# Fitting a nanobody to a DinB-like domain-containing protein

The site on this DinB-like domain-containing protein mixes hydrophobic and charged side chains along a helical face, next to a lysine-bearing loop. A binder has to cover the nonpolar surface while compensating the charges it screens from water.

Target sequence: MTKEEKISLLQQFELLSHDFDYVLELSDELILYRPLEDAWSIKEQIIHCMEVDIANFHRYRKAIAQPDTPVLSFDQIWTRNLDYQLSDLKMSMELMKLVRSYMVNHLKTIIDSDWTKYAYIHDKKGKVNLEEALNQYIEHVDFHKKLIDRNIELFKSAFPK

Starting nanobody: EVQLVESGGGLVEAGGSLRLSCVASGLDFGLYEMAWFRQVPGQEREFVSHIGASRGITYYADSVKGRFTISRDNAKNAMYLQMNELKPDDTAVYYCAARIFSFDNERDPKNYSFWGQGTQVTVSS

Predicted complex (target, then binder):
């Protein structure tokens, strides 16, 4: 990536931190609604994004500090075993914002370095450099935003007012 | 029912170009990552290229990097592969594949849920 592309990417990370703010204005019935027996609620989607943020925070720092070392995949079973429906949604969203802000500020200090030299070895993906990791992270957030929109539509269909 | 339909294969001389298309139906295309794989008889499916659902982030096999370009048009539920500087070693059946977003390795064919029937590409020397 060029320097300009890196700057744009970091700006997008900060903007993405606010994309879930509107959810705090939705009813509890909506945010806790599971449209199918094994489907996730909106709250579960957001808490999952927060947990992935935490995992990615450690991985990106490890890619810089101890390049080419192994990391484990993040397992979706955490949603069940940590019972995300009982988590504090607002606190989780504040944690996401702080984690992303810290990362953006740190990566600005190395904006001129070759980010492709910073990598980790993912147990499923293989070698992942910092540029790839950051882009995949944005794709993951965008995916969950679309699933949240679908949950809202499914709720409206199930409970037409 | 999900359907992926490839087109644009054919016979071409070495150094030539082809453009493959994949049209999807029965899925919410904007939620799906898309890929091209290829297969020579008697061999396993080989990764060619992958494109992400929202930002259009692309991955290429080393053997095609710089010669092939993957793209998508979500309004048309379509994915494309522009193949330039074709070589005899590019001869294969090309498959369109789809998966919902995953951190699983995009280069492994077992990580894809839906597949097309394939289109033959033959490059003569």

Residues are numbered sequentially along each chain, not by an antibody scheme. Initially, CDR1 lies against target Phe143, Lys146 and Leu147, CDR2 surrounds target Glu139, and CDR3 reaches from target Phe143 and His140 to Lys124 and Lys125. All structures and binding effects here are model predictions, so experiments might show otherwise.

## 1. Phe101Met and Phe103Tyr

Set against the starting design, this variant's predicted binding is inferior. In CDR3, Phe101 originally packs against target Glu139, His140 and Phe143, and Phe103 against target Val52 and His140. The variant has no reliable pose; either the lost ring or the added hydroxyl could be responsible.

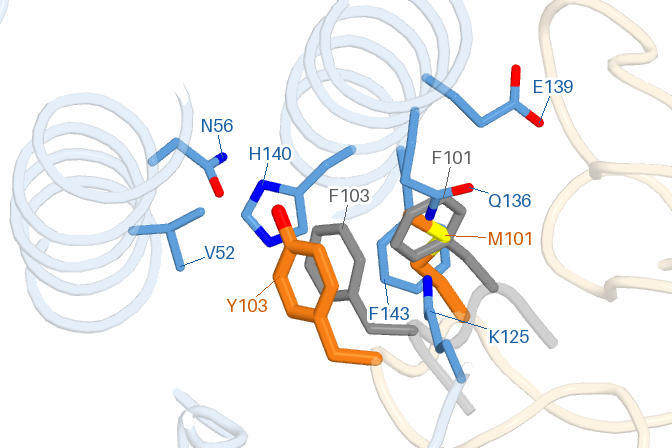
Phe101Met and Phe103Tyr near target Val52, His140 and Phe143, with old side chains gray, new ones orange and target residues blue. Each close-up shows one of several predicted models, with close polar atoms joined by dashes; the discussion ignores those that don't recur across predictions.

## 2. Gly56Met and Glu106Met

Under these substitutions, modelled affinity moves sharply downward. Binder Gly56 grazes target Glu139, while binder Glu106 forms a salt bridge with target Lys125. The variant cannot be placed with confidence, perhaps because of added bulk in CDR2, lost charge in CDR3, or both.

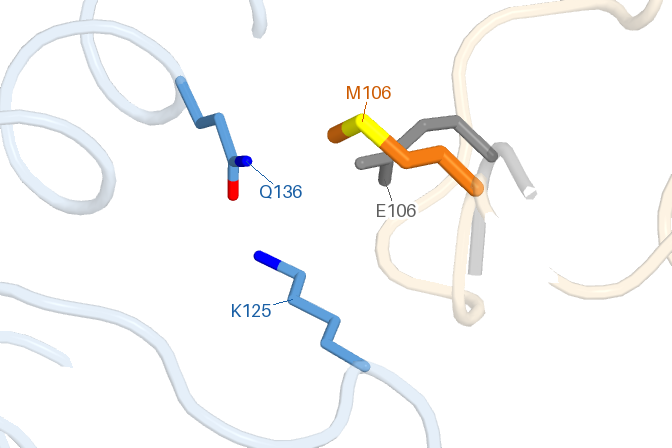
Glu106Met near target Lys125 and Gln136.

## 3. Leu31Ile

The takeaway for Leu31Ile is that predicted binding deteriorates. The CDR1 leucine rests against target Phe143, Lys146 and Leu147, whereas isoleucine leaves the pose uncertain. The two are equally large, so branching nearer the backbone may fit poorly.

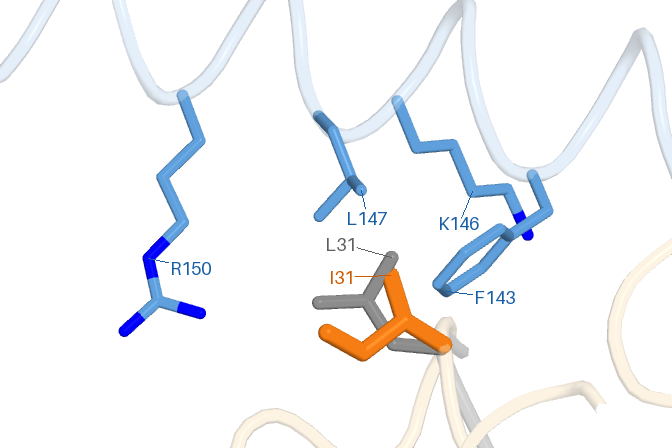
Leu31Ile beside target Phe143, Lys146 and Leu147.

## 4. Ile100Ser

The Ile100Ser variant is expected to lose affinity. Isoleucine in CDR3 leans on target Phe143, and with serine no dependable pose emerges. A small polar side chain probably covers that ring poorly.

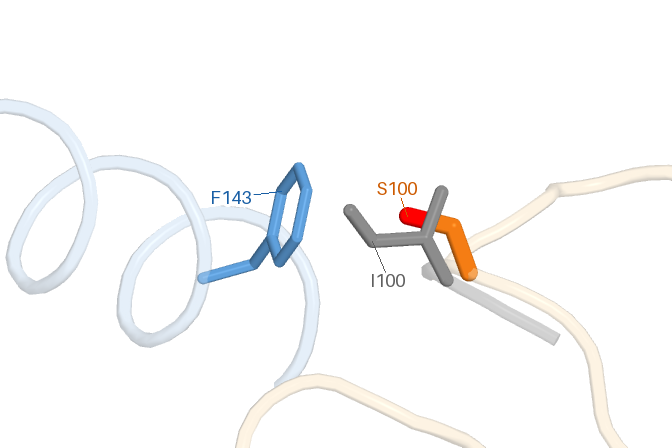
Ile100Ser beside target Phe143.

## 5. Asp104Pro

With Asp104Pro, computed binding goes down steeply. The substitution removes a CDR3 salt bridge to target Lys124 and leaves the complex unresolved. Proline also restricts the backbone and lacks an amide hydrogen, so charge need not be the cause.

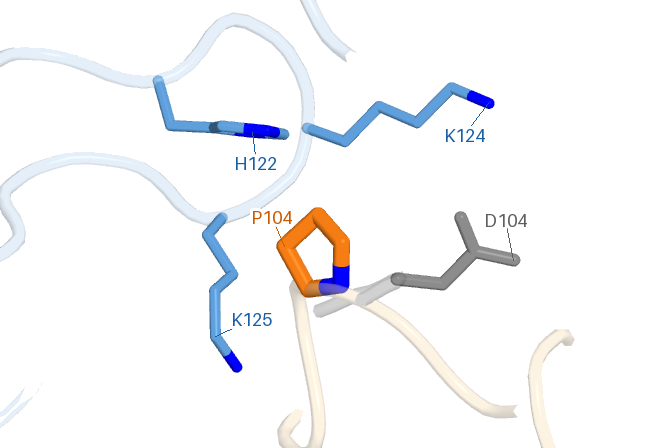
Asp104Pro laid onto the earlier design's pose, near target His122, Lys124 and Lys125.

## 6. Phe103Ile

Compared with the working design, still the starting sequence, Phe103Ile is far inferior in predicted binding. The ring that meets target Val52 and His140 is gone, and no trustworthy pose remains. Isoleucine may lack the necessary reach or flatness.

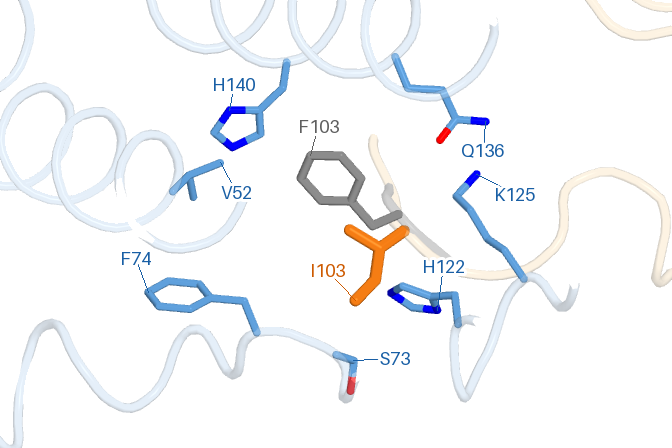
Phe103Ile among target Val52, His122 and His140.

## 7. Gly30Asp and Asp104Ser

Under this pair, predicted affinity moves strongly upward. Asp30 in CDR1 keeps glycine's backbone hydrogen bond to target Lys146 and brings negative charge near that lysine. Ser104 gives up the salt bridge and only brushes target Lys124 and Lys125. Meanwhile, binder Asn105 gains a backbone-to-backbone hydrogen bond with target Lys124, and binder Arg99 no longer sits near the like charge of target Lys125.

Better electrostatics or a better-seated CDR3 could explain the gain, but neither substitution is tested alone. Both enter the working design.

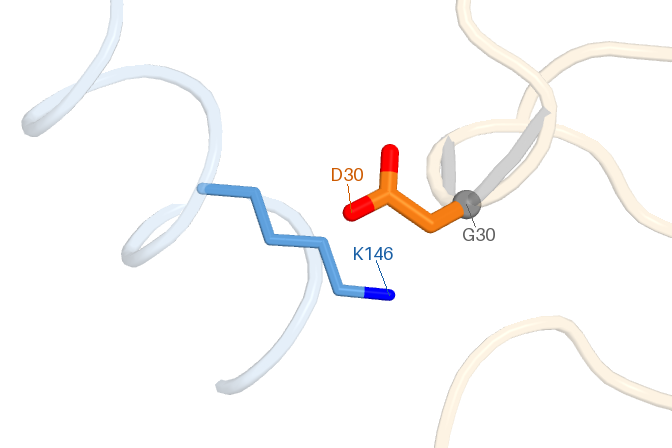
Gly30Asp beside target Lys146.

## 8. Gly52Ser

For Gly52Ser, the takeaway is that modelled binding improves. Glycine in CDR2 hardly reaches target Glu139, whereas serine packs against it and forms a hydrogen bond, plausibly giving the carboxylate a useful partner. Binder Ile57 loses its contact with that glutamate, and binder Leu31 gains one with target Arg150. Ser52 is carried forward.

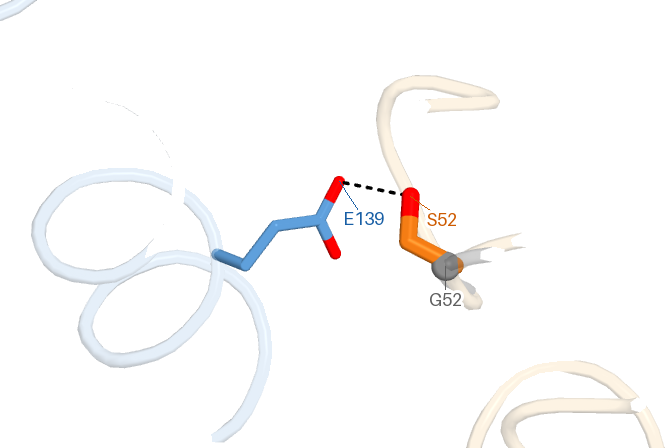
Gly52Ser beside target Glu139.

## 9. Phe103Val

The Phe103Val variant is predicted to lose affinity. Phenylalanine contacts target His140, but valine meets target His122 instead, and binder Arg99 again approaches target Lys125. As with isoleucine, a branched aliphatic group seems a poor replacement for the ring.

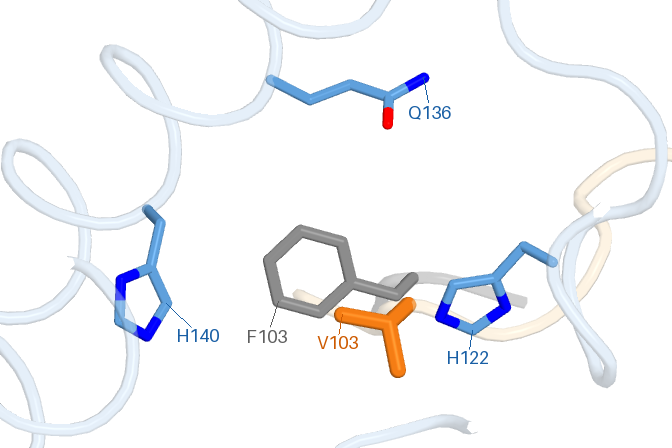
Phe103Val near target His122 and His140.

## 10. Phe101Leu

What happens with Phe101Leu is that computed binding falls a long way. Leucine retains target His140 and Phe143 but loses Glu139, and binder Ser54 stops packing against target Asp142. Hydrophobicity alone appears insufficient here.

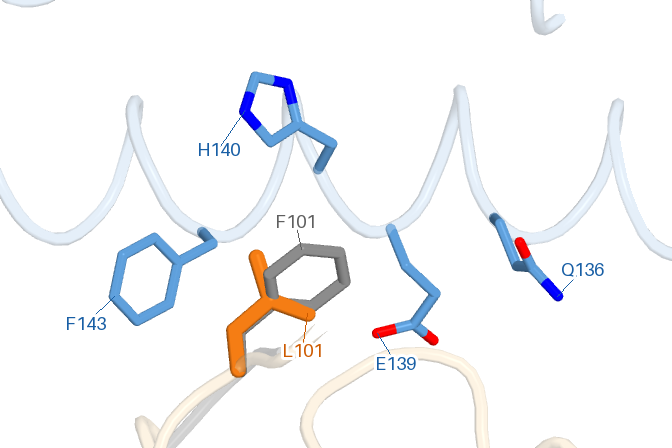
Phe101Leu among target Glu139, His140 and Phe143.

## 11. Leu31Val and Gly56Leu

Against the working design, this variant's predicted binding is much poorer. Binder Leu31 touches target Phe143, Lys146, Leu147 and Arg150, and binder Gly56 skims target Glu139; afterward, the pose is undetermined. Valine repeats isoleucine's early branching and leucine may crowd CDR2, but their effects cannot be separated.

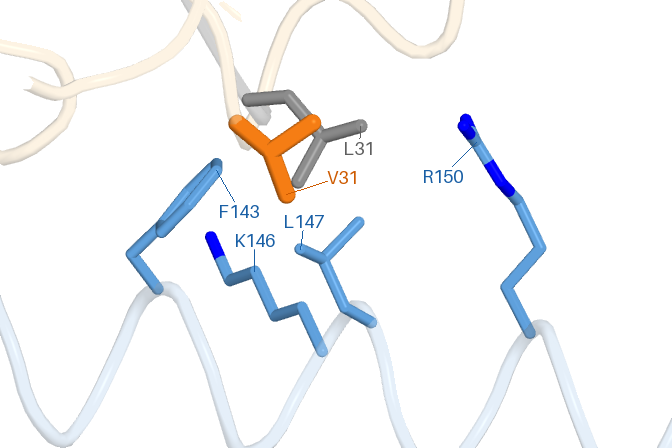
Leu31Val near target Phe143, Lys146, Leu147 and Arg150.

## 12. Leu31Phe

Under Leu31Phe, modelled affinity hardly moves. Like leucine, phenylalanine lies against target Phe143, Lys146, Leu147 and Arg150. Both branch farther from the backbone than isoleucine or valine, which may explain the tolerance. The working design keeps leucine.

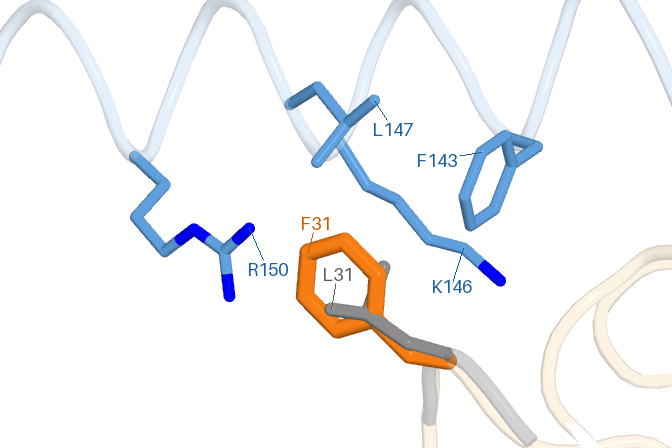
Leu31Phe beside target Phe143, Lys146, Leu147 and Arg150.

## 13. Ile100Trp and Phe101Trp

The takeaway for the two tryptophans is that predicted binding deteriorates greatly. Trp100 reaches target Leu147 as well as Phe143, Trp101 keeps phenylalanine's partners, and binder Ile57 regains target Glu139. However, binder Leu31 and Phe103 lose target Arg150 and His140, respectively. The added bulk may displace neighboring side chains.

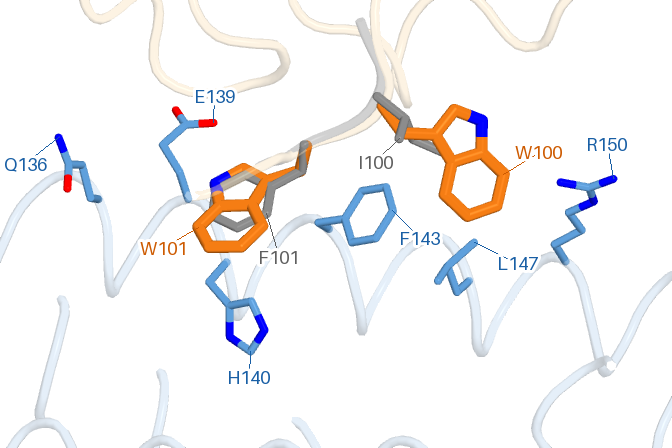
Ile100Trp and Phe101Trp near target Glu139, His140, Phe143 and Leu147.

## 14. Ser54His and Ile57Tyr

This CDR2 variant is expected to lose affinity. His54 keeps the backbone hydrogen bond to target Glu139 but trades serine's bond to target Asp142 for another to Glu139. Its packing spreads from target Asp142 to include Glu139, Phe143 and Lys146. Tyr57 keeps target Asn135 and adds Glu139, while binder Asp30 swaps its backbone bond to target Lys146 for a salt bridge. These richer contacts do not readily explain the loss.

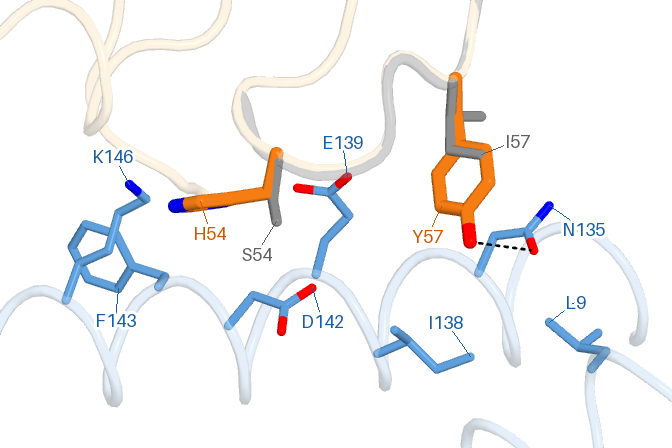
Ser54His and Ile57Tyr near target Asn135, Glu139, Asp142 and Lys146.

## 15. Ser104Ala

With Ser104Ala, computed binding stays about where it is. Both side chains make only glancing contact with target Lys124 and Lys125, suggesting that the hydroxyl contributes little. Binder Leu31 loses target Arg150 without evident cost. Serine stays in the working design.

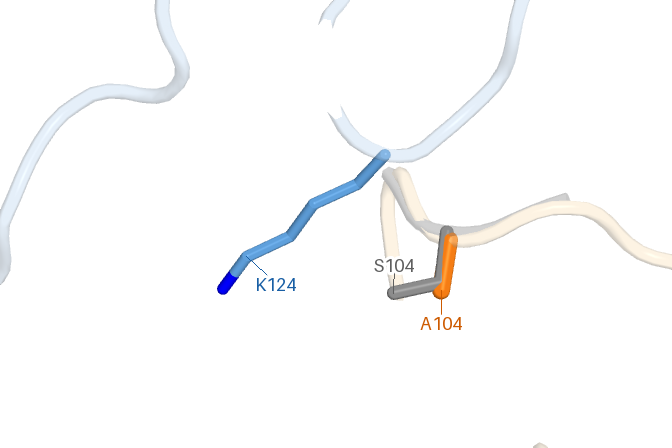
Ser104Ala beside target Lys124.

## 16. Phe101Asn

Set beside the working design, Phe101Asn is far inferior in modelled binding. Asparagine retains target Phe143 but loses Glu139 and His140. Binder Leu31 and Ser54 also lose some packing, and binder Arg99 nears target Lys125. New hydrogen bonds from binder Ser54 and Tyr59, to target Glu139 and Gln136 respectively, apparently cannot compensate for the missing ring.

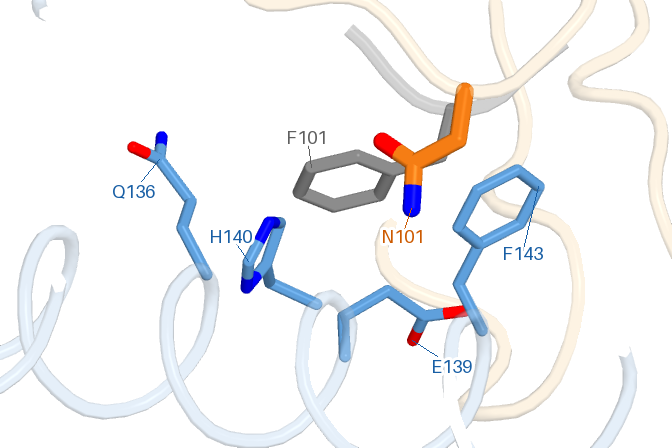
Phe101Asn among target Gln136, Glu139, His140 and Phe143.

## 17. Ile57Leu and Glu106Gln

Under these substitutions, predicted affinity moves downward. Leu57 keeps target Asn135 and adds Glu139, but neutral Gln106 loses the salt bridge to target Lys125 and finds no lasting partner. The lost charge is a plausible cause, though it is not isolated.

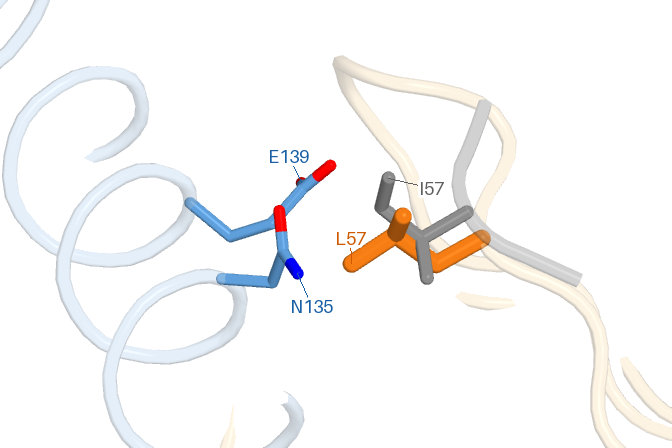
Ile57Leu beside target Asn135 and Glu139.

## 18. Phe101Ile

The Phe101Ile variant is predicted to lose much affinity. Packing against target Glu139, His140 and Phe143 gives way to an uncertain pose. Together with leucine and asparagine, this suggests that the site prefers phenylalanine's flat shape.

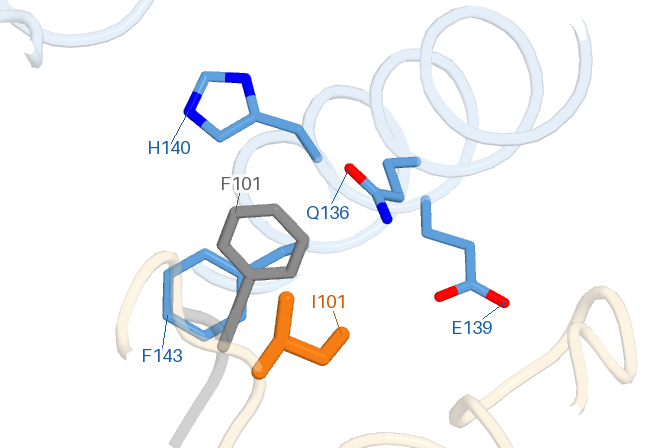
Phe101Ile near target Glu139, His140 and Phe143.

## The resulting design

The best design carries Gly30Asp, Gly52Ser and Asp104Ser. It is predicted to bind far better than the start, with moderate confidence in the modelled interface.

Final sequence: EVQLVESGGGLVEAGGSLRLSCVASGLDFDLYEMAWFRQVPGQEREFVSHISASRGITYYADSVKGRFTISRDNAKNAMYLQMNELKPDDTAVYYCAARIFSFSNERDPKNYSFWGQGTQVTVSS

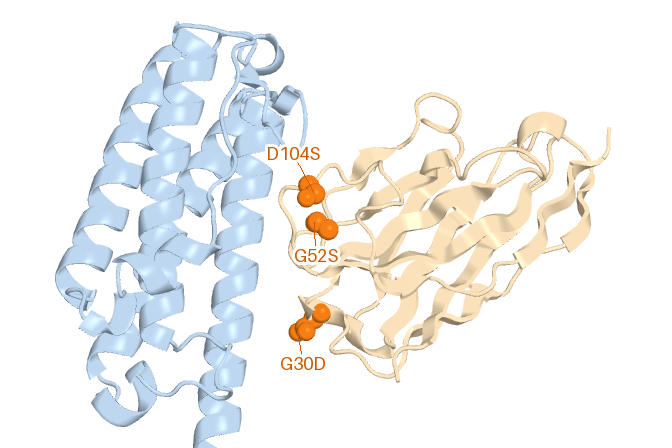
The whole final complex, with the target pale blue, the binder pale orange and side chains that differ from the start as orange spheres.

## What the target wants

The predictions favor a hydrophobic center over target His140 and Phe143, with phenylalanine at binder positions 101 and 103, isoleucine at 100, and leucine or phenylalanine at 31.

Around it, they favor small hydrogen-bonding side chains, Ser52 and Ser54, facing target Glu139 and Asp142. Complementary charges complete the modelled interface: binder Asp28, Arg55 and Glu106 pair with target Arg150, Asp142 and Lys125, respectively, though none is tested alone. Binder Asp30 is favored together with a small neutral residue, serine or alanine, at 104.

In the binder, the predictions discourage replacing either central phenylalanine, early branching at 31, serine at 100 and proline at 104. With less certainty, since the evidence comes from paired substitutions, they also discourage neutralizing Glu106 and adding bulk at 54, 56, 57 or 100.